# Fitting a minibinder to a peptidyl-prolyl cis-trans isomerase

The binding site on this peptidyl-prolyl cis-trans isomerase mixes aromatic and aliphatic side chains with charged groups and polar loops. A binder must displace water from the greasy parts without leaving polar atoms short of partners. Here a 66-residue minibinder is varied, and each variant is compared with the incumbent, the best design so far. All structures and effects on binding come from computation, not measurement.

Target sequence: MFATLHTTAGDIRIELYPNHAPRTVQNFTGLATGTIPWTDPTTGEERTDPLYSGVVFHRVISGFMIQGGDPLGTGRGGPGYTFDDEIHPELSFNEPYLLAMANAGKRVDPTTGKVGGTNGSQFFISVAPTEWLNGKHTIFGKVADDESRAVVDAIEKTRVRPGDRPVEDIVLNSITIED

Starting binder: MSEEEVEEMRRKVVRFLKEQGIELSEEPEYVYREAEKKGIIVFKARDVNGMEFNVVVSKGRFHIFR

A model of the two together, with the target as the first chain:
Amino acid sequence: MFATLHTTAGDIRIELYPNHAPRTVQNFTGLATGTIPWTDPTTGEERTDPLYSGVVFHRVISGFMIQGGDPLGTGRGGPGYTFDDEIHPELSFNEPYLLAMANAGKRVDPTTGKVGGTNGSQFFISVAPTEWLNGKHTIFGKVADDESRAVVDAIEKTRVRPGDRPVEDIVLNSITIED
Amino acid sequence: MSEEEVEEMRRKVVRFLKEQGIELSEEPEYVYREAEKKGIIVFKARDVNGMEFNVVVSKGRFHIFR
């Protein structure tokens, strides 16, 4: 299963891991294709169009990762729901160019005391080994080829303003899913 | 980094987190020293609510990563 991110900096082809992170891949592909509903964080209304079409890479940290997938474009938004991490023992941040879920850490439900994940729509692509993230972020894919890695590198080297936002927006126009 | 350089960077990380309004329950720990080969320095931190996170230092800039 492959996803191609069509960005203003070029295409990024990603191999997805549906057997290692099935819920995460279902959420990512569903939001990418507009096959699952989500709540617009600006209006509170349910939408069924592709969430990722037209979002930006709002946070770029040189030598580390590029982050996007927020319908607000700020890092504070998501799809109106959260879900648990899918940490697979075979997957590690011991190599660069992994696709993983951004989150806000674990959350304790005040009623039940249950600990849950904070995965929504936001994701990042690493540009270095980031092993300090092991066990804290769901890995659900990897960049598939050298041409795509060069696009990720070009985004990673973009000029940023305070808050790590690219000076010139890098837009994710759409995502194509292939199986 | 030497022990002296690590301690100086830890103080900078603490100052940065204080400026962000984050109150720590313990001193940040320098972790994953191999990341320095890629020009990044990583500290593990914990706030007073028990939430663990990282501070990533790249090109002299400090970044909270959860």
């Amino acid at each position: 299963m492959f996803a191609t991110l069509h960005t203003t900096a070029g295409d990024i082809r990603i191999e997805l891991y549906p057997n290692h992170a099935p819920r995460t891949v279902q959420n990512f592909t569903g939001l990418a294709t507009g096959t699952i509903p989500w709540t617009d964080p600006t209006t509170g209304e349910e939408r069924t169009d592709p969430l990722y079409s037209g979002v930006v890479f709002h946070r770029v940290i040189s030598g580390f990762m590029i982050q996007g997938g927020d319908p607000l474009g700020t890092g504070r938004g998501g799809p109106g729901y959260t879900f648990d991490d899918e940490i697979h023992p075979e997957l590690s941040f011991n190599e660069p160019y992994l696709l993983a879920m951004a989150n806000a850490g674990k959350r304790v439900d005040p009623t039940t005391g249950k600990v849950g994940g904070t995965n929504g729509s936001q994701f990042f692509i690493s540009v270095a080994p980031t092993e300090w993230l092991n066990g804290k972020h769901t890995i659900f894919g990897k960049v598939a080829d050298d041409e795509s890695r060069a696009v990720v590198d070009a985004i990673e080297k973009t000029r940023v303003r305070p808050g790590d936002r690219p000076v010139e927006d890098i837009v994710l126009n759409s995502i194509t899913i292939e199986d | 980094m030497s022990e002296e350089e690590v301690e100086e960077m830890r103080r900078k990380v603490v100052r940065f987190l204080k400026e962000q309004g984050i109150e720590l329950s313990e001193e940040p720990e320098y972790v994953y020293r191999e990341a320095e080969k890629k020009g990044i320095i990583v500290f593990k931190a914990r706030d007073v609510n028990g939430m663990e996170f990282n501070v990533v230092v790249s090109k002299g800039r400090f970044h909270i990563f959860r």

## 1. F65Y

Binder Phe65, on strand 4, nestles among target Phe64, Met65, Phe124, Leu133 and His137. What does adding a hydroxyl do?

Result: A large predicted loss. The variant cannot be placed reliably on the target. This mostly nonpolar pocket may offer the hydroxyl neither room nor a partner.

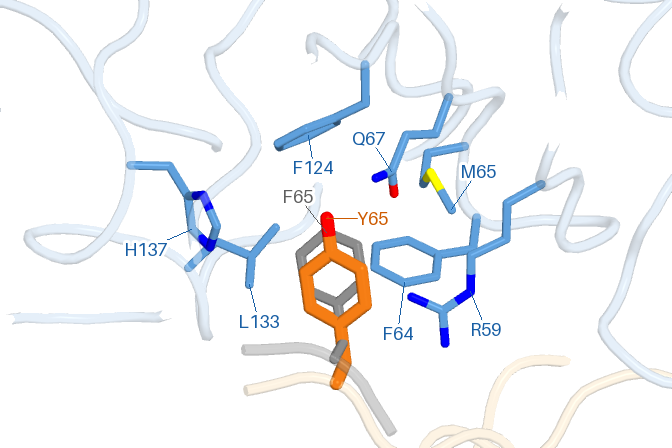
F65Y, with the old side chain gray, the new one orange and target residues blue, including Phe64, Met65 and Phe124. Only one of the repeated predictions is pictured each time, with dashes for its possible hydrogen bonds; some don't hold up in repeat predictions, and the text doesn't count them.

## 2. K59R

In a binder loop, Lys59 touches and hydrogen-bonds to target Ser62. How does arginine compare?

Result: The mutation is predicted to be neutral, so the incumbent stays. Arginine keeps both interactions, suggesting that either long, basic residue serves. Binder Tyr32 loses its hydrogen bond to the target's Glu131 backbone.

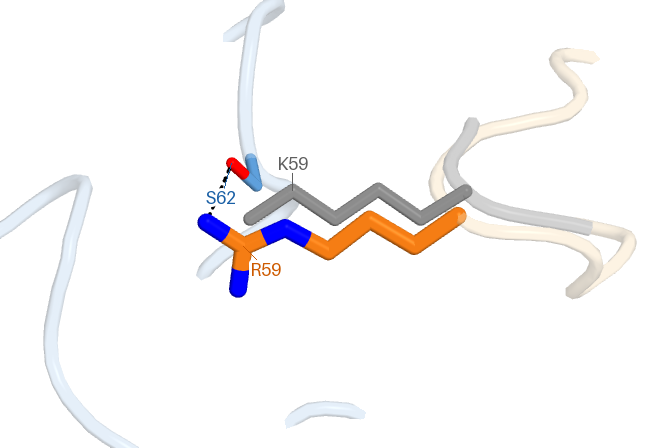
K59R beside target Ser62.

## 3. V56E

Binder Val56, on strand 3, rests against target Phe64. What happens with glutamate here?

Result: This variant is predicted to bind far worse. No dependable model of the complex emerges, but burying a charge against an aromatic ring is a likely cost.

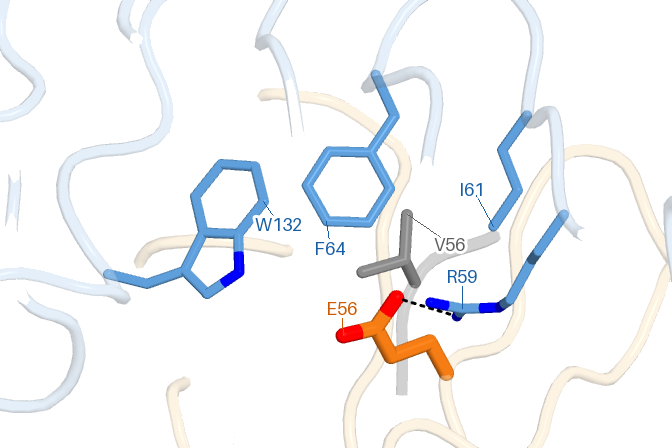
V56E with target Arg59, Ile61, Phe64 and Trp132.

## 4. S58D

Farther along strand 3, binder Ser58 hydrogen-bonds to the backbone of target Ser62. How does aspartate fare?

Result: It is computed to be strongly unfavorable, and the binding geometry becomes uncertain. Aspartate is larger, charged and unable to donate a hydrogen bond as serine does, any of which could matter so near the target backbone.

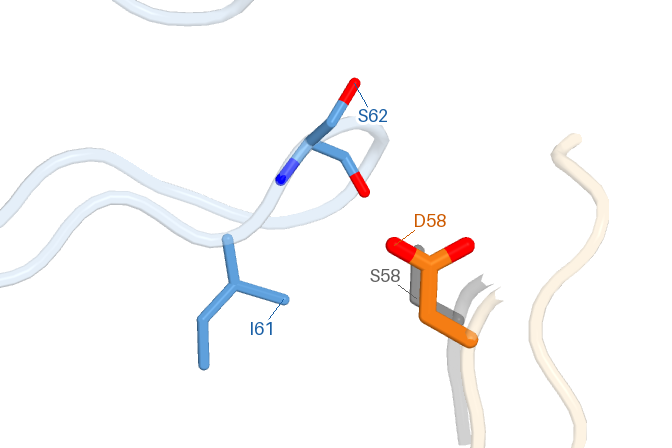
S58D near target Ile61 and Ser62.

## 5. F65H

What if histidine replaces binder Phe65 in the pocket lined by target Phe64, Met65, Phe124, Leu133 and His137?

Result: The variant is expected to be a weaker binder. Histidine retains only Phe64 and Leu133, while binder Tyr32 loses its hydrogen bond and binder Ala35 leaves target Trp132. Taken with F65Y, this suggests a pocket matched to phenylalanine in size and polarity.

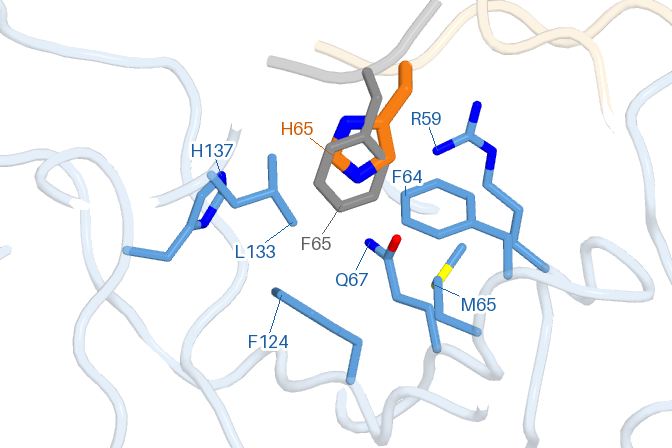
F65H amid target Phe64, Met65, Phe124, Leu133 and His137.

## 6. V42L

Binder Val42, on strand 2, leans on target Trp132. What is the effect of the longer leucine?

Result: A predicted loss. Leucine still meets Trp132, but binder Tyr32 parts from target Glu131 and Trp132. The extra bulk may disturb the fit around the tryptophan.

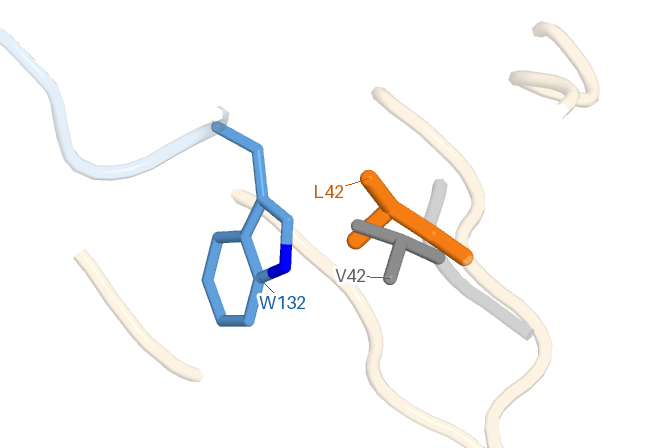
V42L next to target Trp132.

## 7. K37Y

Binder Lys37, on strand 1, has no lasting contact with the target. What does tyrosine change?

Result: The mutation is predicted to be beneficial and enters the incumbent. Tyr37 lies against target Ala128 and Pro129, plausibly covering nonpolar surface that the flexible lysine leaves open. Binder Glu34 also reaches target Trp132, although binder Tyr32 loses its contacts and binder Lys44 approaches the like charge of target Lys136.

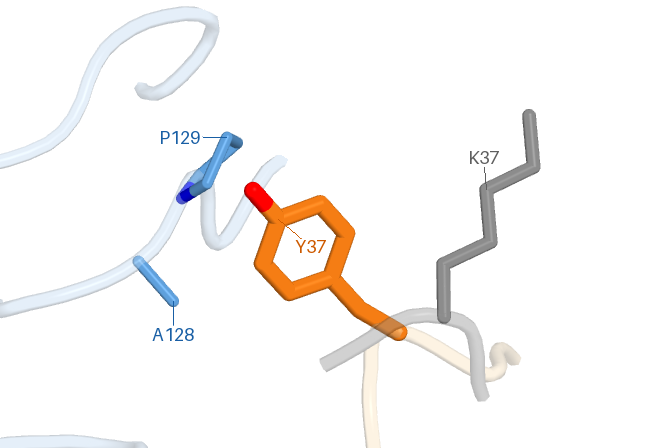
K37Y with target Ala128 and Pro129.

## 8. R66H

The binder's terminal Arg66 hydrogen-bonds through its backbone to target His137. How does histidine do there?

Result: This variant is predicted to bind better and becomes the incumbent. His66 keeps the backbone bond and settles against target Ala104, a contact arginine makes in the starting design but lacks after K37Y. The compact ring may sit there more readily.

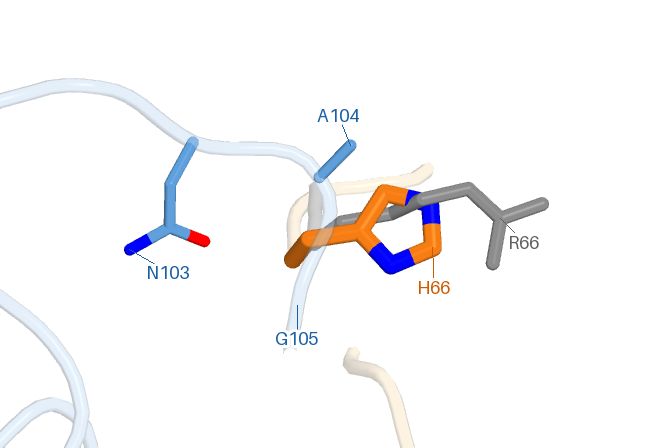
R66H alongside target Asn103, Ala104 and Gly105.

## 9. V42M

Binder Val42 still touches target Trp132. What does flexible methionine do in its place?

Result: It is predicted to be strongly deleterious. The tryptophan contact persists, but binder His66 loses its backbone bond to target His137. As with leucine, a longer side chain may shift the binder, and valine's branching also suits a strand.

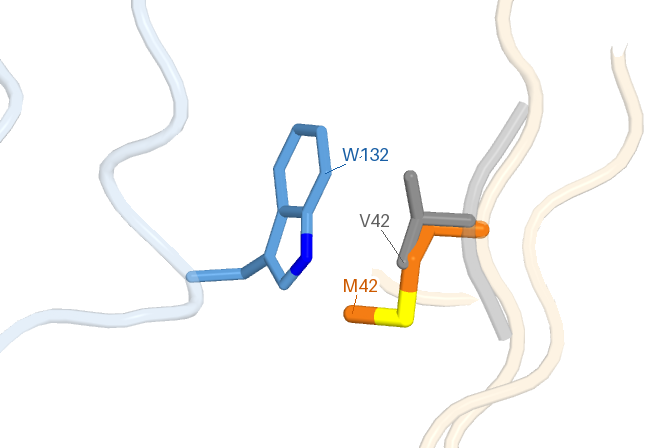
V42M beside target Trp132.

## 10. I40S

In the incumbent, binder Ile40 on strand 2 contacts target Trp132. What follows from a small, polar serine?

Result: The variant is expected to be a much weaker binder. Ser40 makes no consistent contact, and at target Ser62, binder Ser58 loses its hydrogen bond and binder Lys59 its packing. Isoleucine's nonpolar bulk probably helps seat this region.

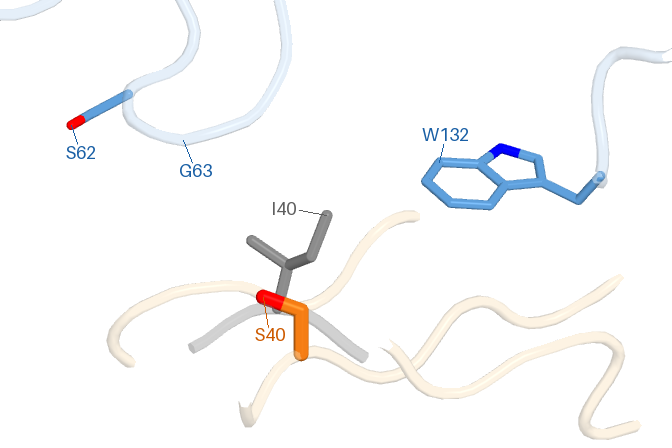
I40S with target Ser62, Gly63 and Trp132.

## 11. H63I

Binder His63, on strand 4, lies against target Ile61 and Asp164, hydrogen-bonding to the latter. How does isoleucine compare?

Result: A large loss is predicted. Ile63 keeps only the Ile61 contact, and the binder's hold on target Ser62 loosens. A new salt bridge from binder Arg61 to Asp164 does not compensate, suggesting that histidine's shape and hydrogen bond matter.

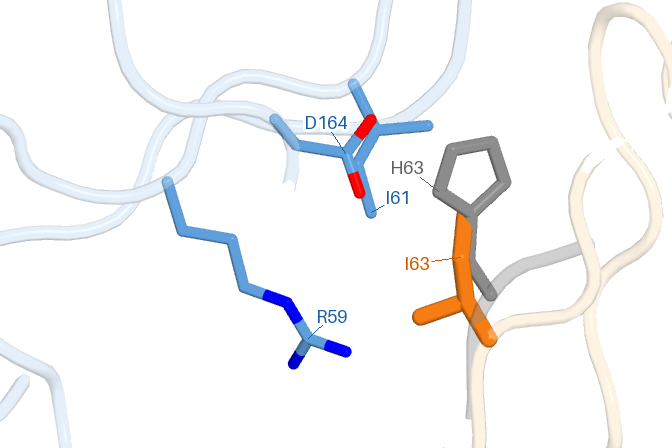
H63I near target Arg59, Ile61 and Asp164.

## 12. N54F

Binder Asn54, on strand 3, only grazes target Trp132, Leu133 and Lys136. What happens with phenylalanine?

Result: The mutation is computed to be favorable and is carried forward. Phe54 makes fuller contact with those residues, and binder Val56 now reaches Trp132 too. The ring likely fills a nonpolar gap bordered by the lysine's hydrocarbon stem.

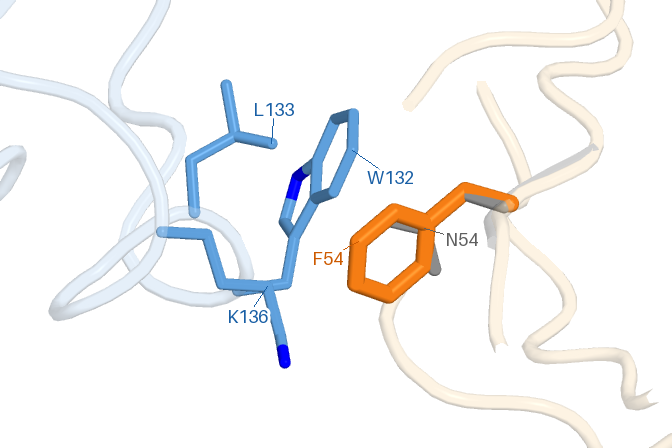
N54F among target Trp132, Leu133 and Lys136.

## 13. I64D

The backbone of binder Ile64, on strand 4, hydrogen-bonds to target Arg59. What does a negative charge here do?

Result: The variant is predicted to bind worse. Asp64 keeps the bond and adds a salt bridge to Arg59, and binder Glu52 pairs with target Lys136. At target Trp132, binder Tyr32 returns while Glu34 and Ala35 withdraw. Exposed ion pairs may not repay the altered packing or aspartate's poor fit to strands.

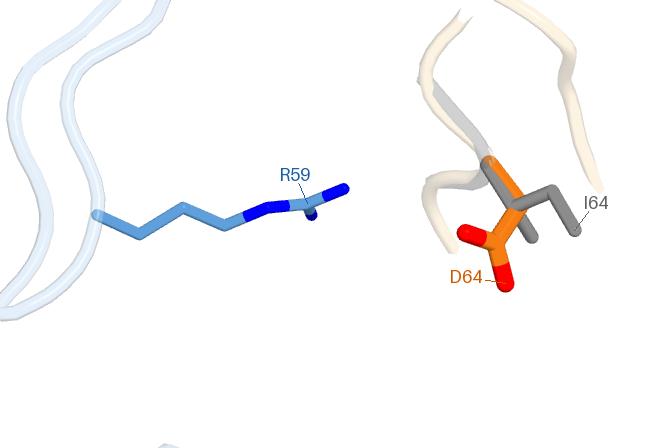
I64D next to target Arg59.

## 14. I40Y

Binder Ile40 now sits against target Gly63. How does tyrosine fare in this spot?

Result: It is computed to be highly unfavorable. Tyr40 touches target Gly63, Phe64 and Trp132 and hydrogen-bonds to Trp132 and the Pro129 backbone, while binder Tyr37 trades target Ala128 for Trp132. These richer contacts do not explain the outcome. Given I40S, the position may need a medium-sized nonpolar residue.

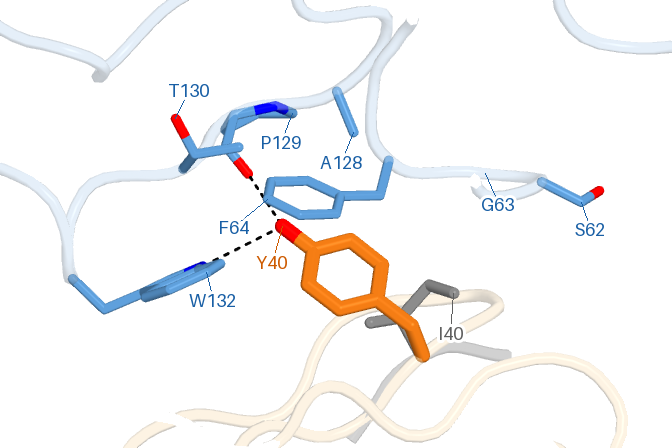
I40Y with target Gly63, Phe64, Pro129 and Trp132.

## 15. V56Y

Binder Val56 now contacts both Phe64 and Trp132 of the target. What does tyrosine do beside these rings?

Result: A large predicted loss. Tyr56 keeps both contacts and hydrogen-bonds to Trp132, and binder Glu52 pairs with target Lys136, so the contacts offer no clear cause. Together with V56E, the outcome hints at a space suited to something small and nonpolar.

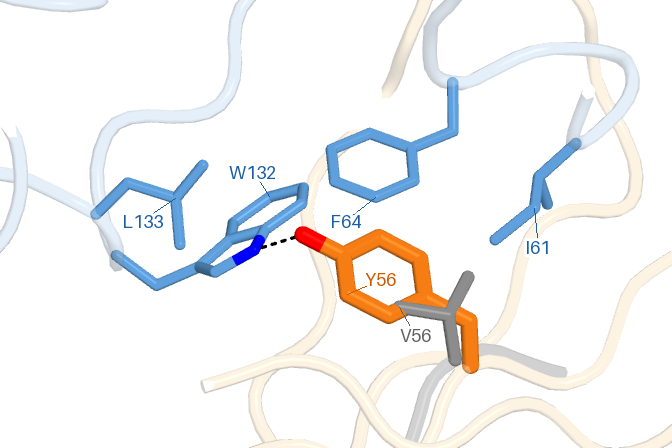
V56Y amid target Ile61, Phe64, Trp132 and Leu133.

## What does this target want from a binder?

The best design carries K37Y/N54F/R66H and is predicted to bind far better than the start, with a confidently modelled interface.

Final binder: MSEEEVEEMRRKVVRFLKEQGIELSEEPEYVYREAEYKGIIVFKARDVNGMEFFVVVSKGRFHIFH

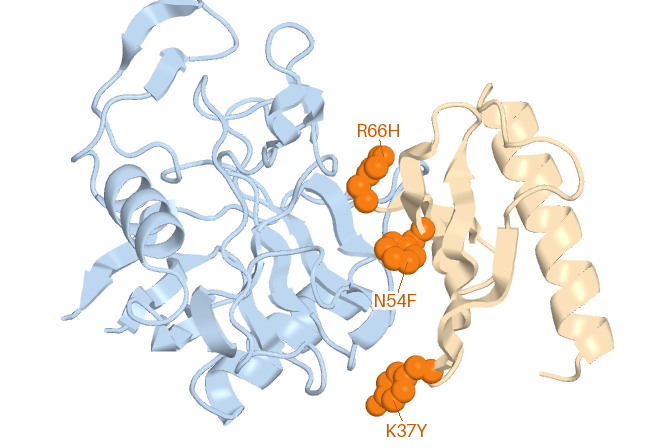
The final complex, with the target pale blue, the binder pale orange and side chains that differ from the start as orange spheres.

The predictions favor a closely fitted nonpolar center: binder Phe65 in the pocket containing target Phe124, with binder Ile40, Val42 and Val56 against target Gly63, Phe64 and Trp132. Around it, they favor rings where contact is otherwise sparse: binder Tyr37 on target Ala128 and Pro129, Phe54 on target Trp132, Leu133 and Lys136, and His66 on target Ala104. They also favor keeping the hydrogen bonds from binder Ser58 and His63 to target Ser62 and Asp164, while binder position 59 accepts lysine or arginine.

On the binder, the predictions argue against polar rings at 65, extra bulk at 40, 42 or 56, serine at 40, isoleucine at 63, and acidic residues at 56, 58 or 64. An added hydrogen bond or salt bridge does not by itself bring a predicted gain.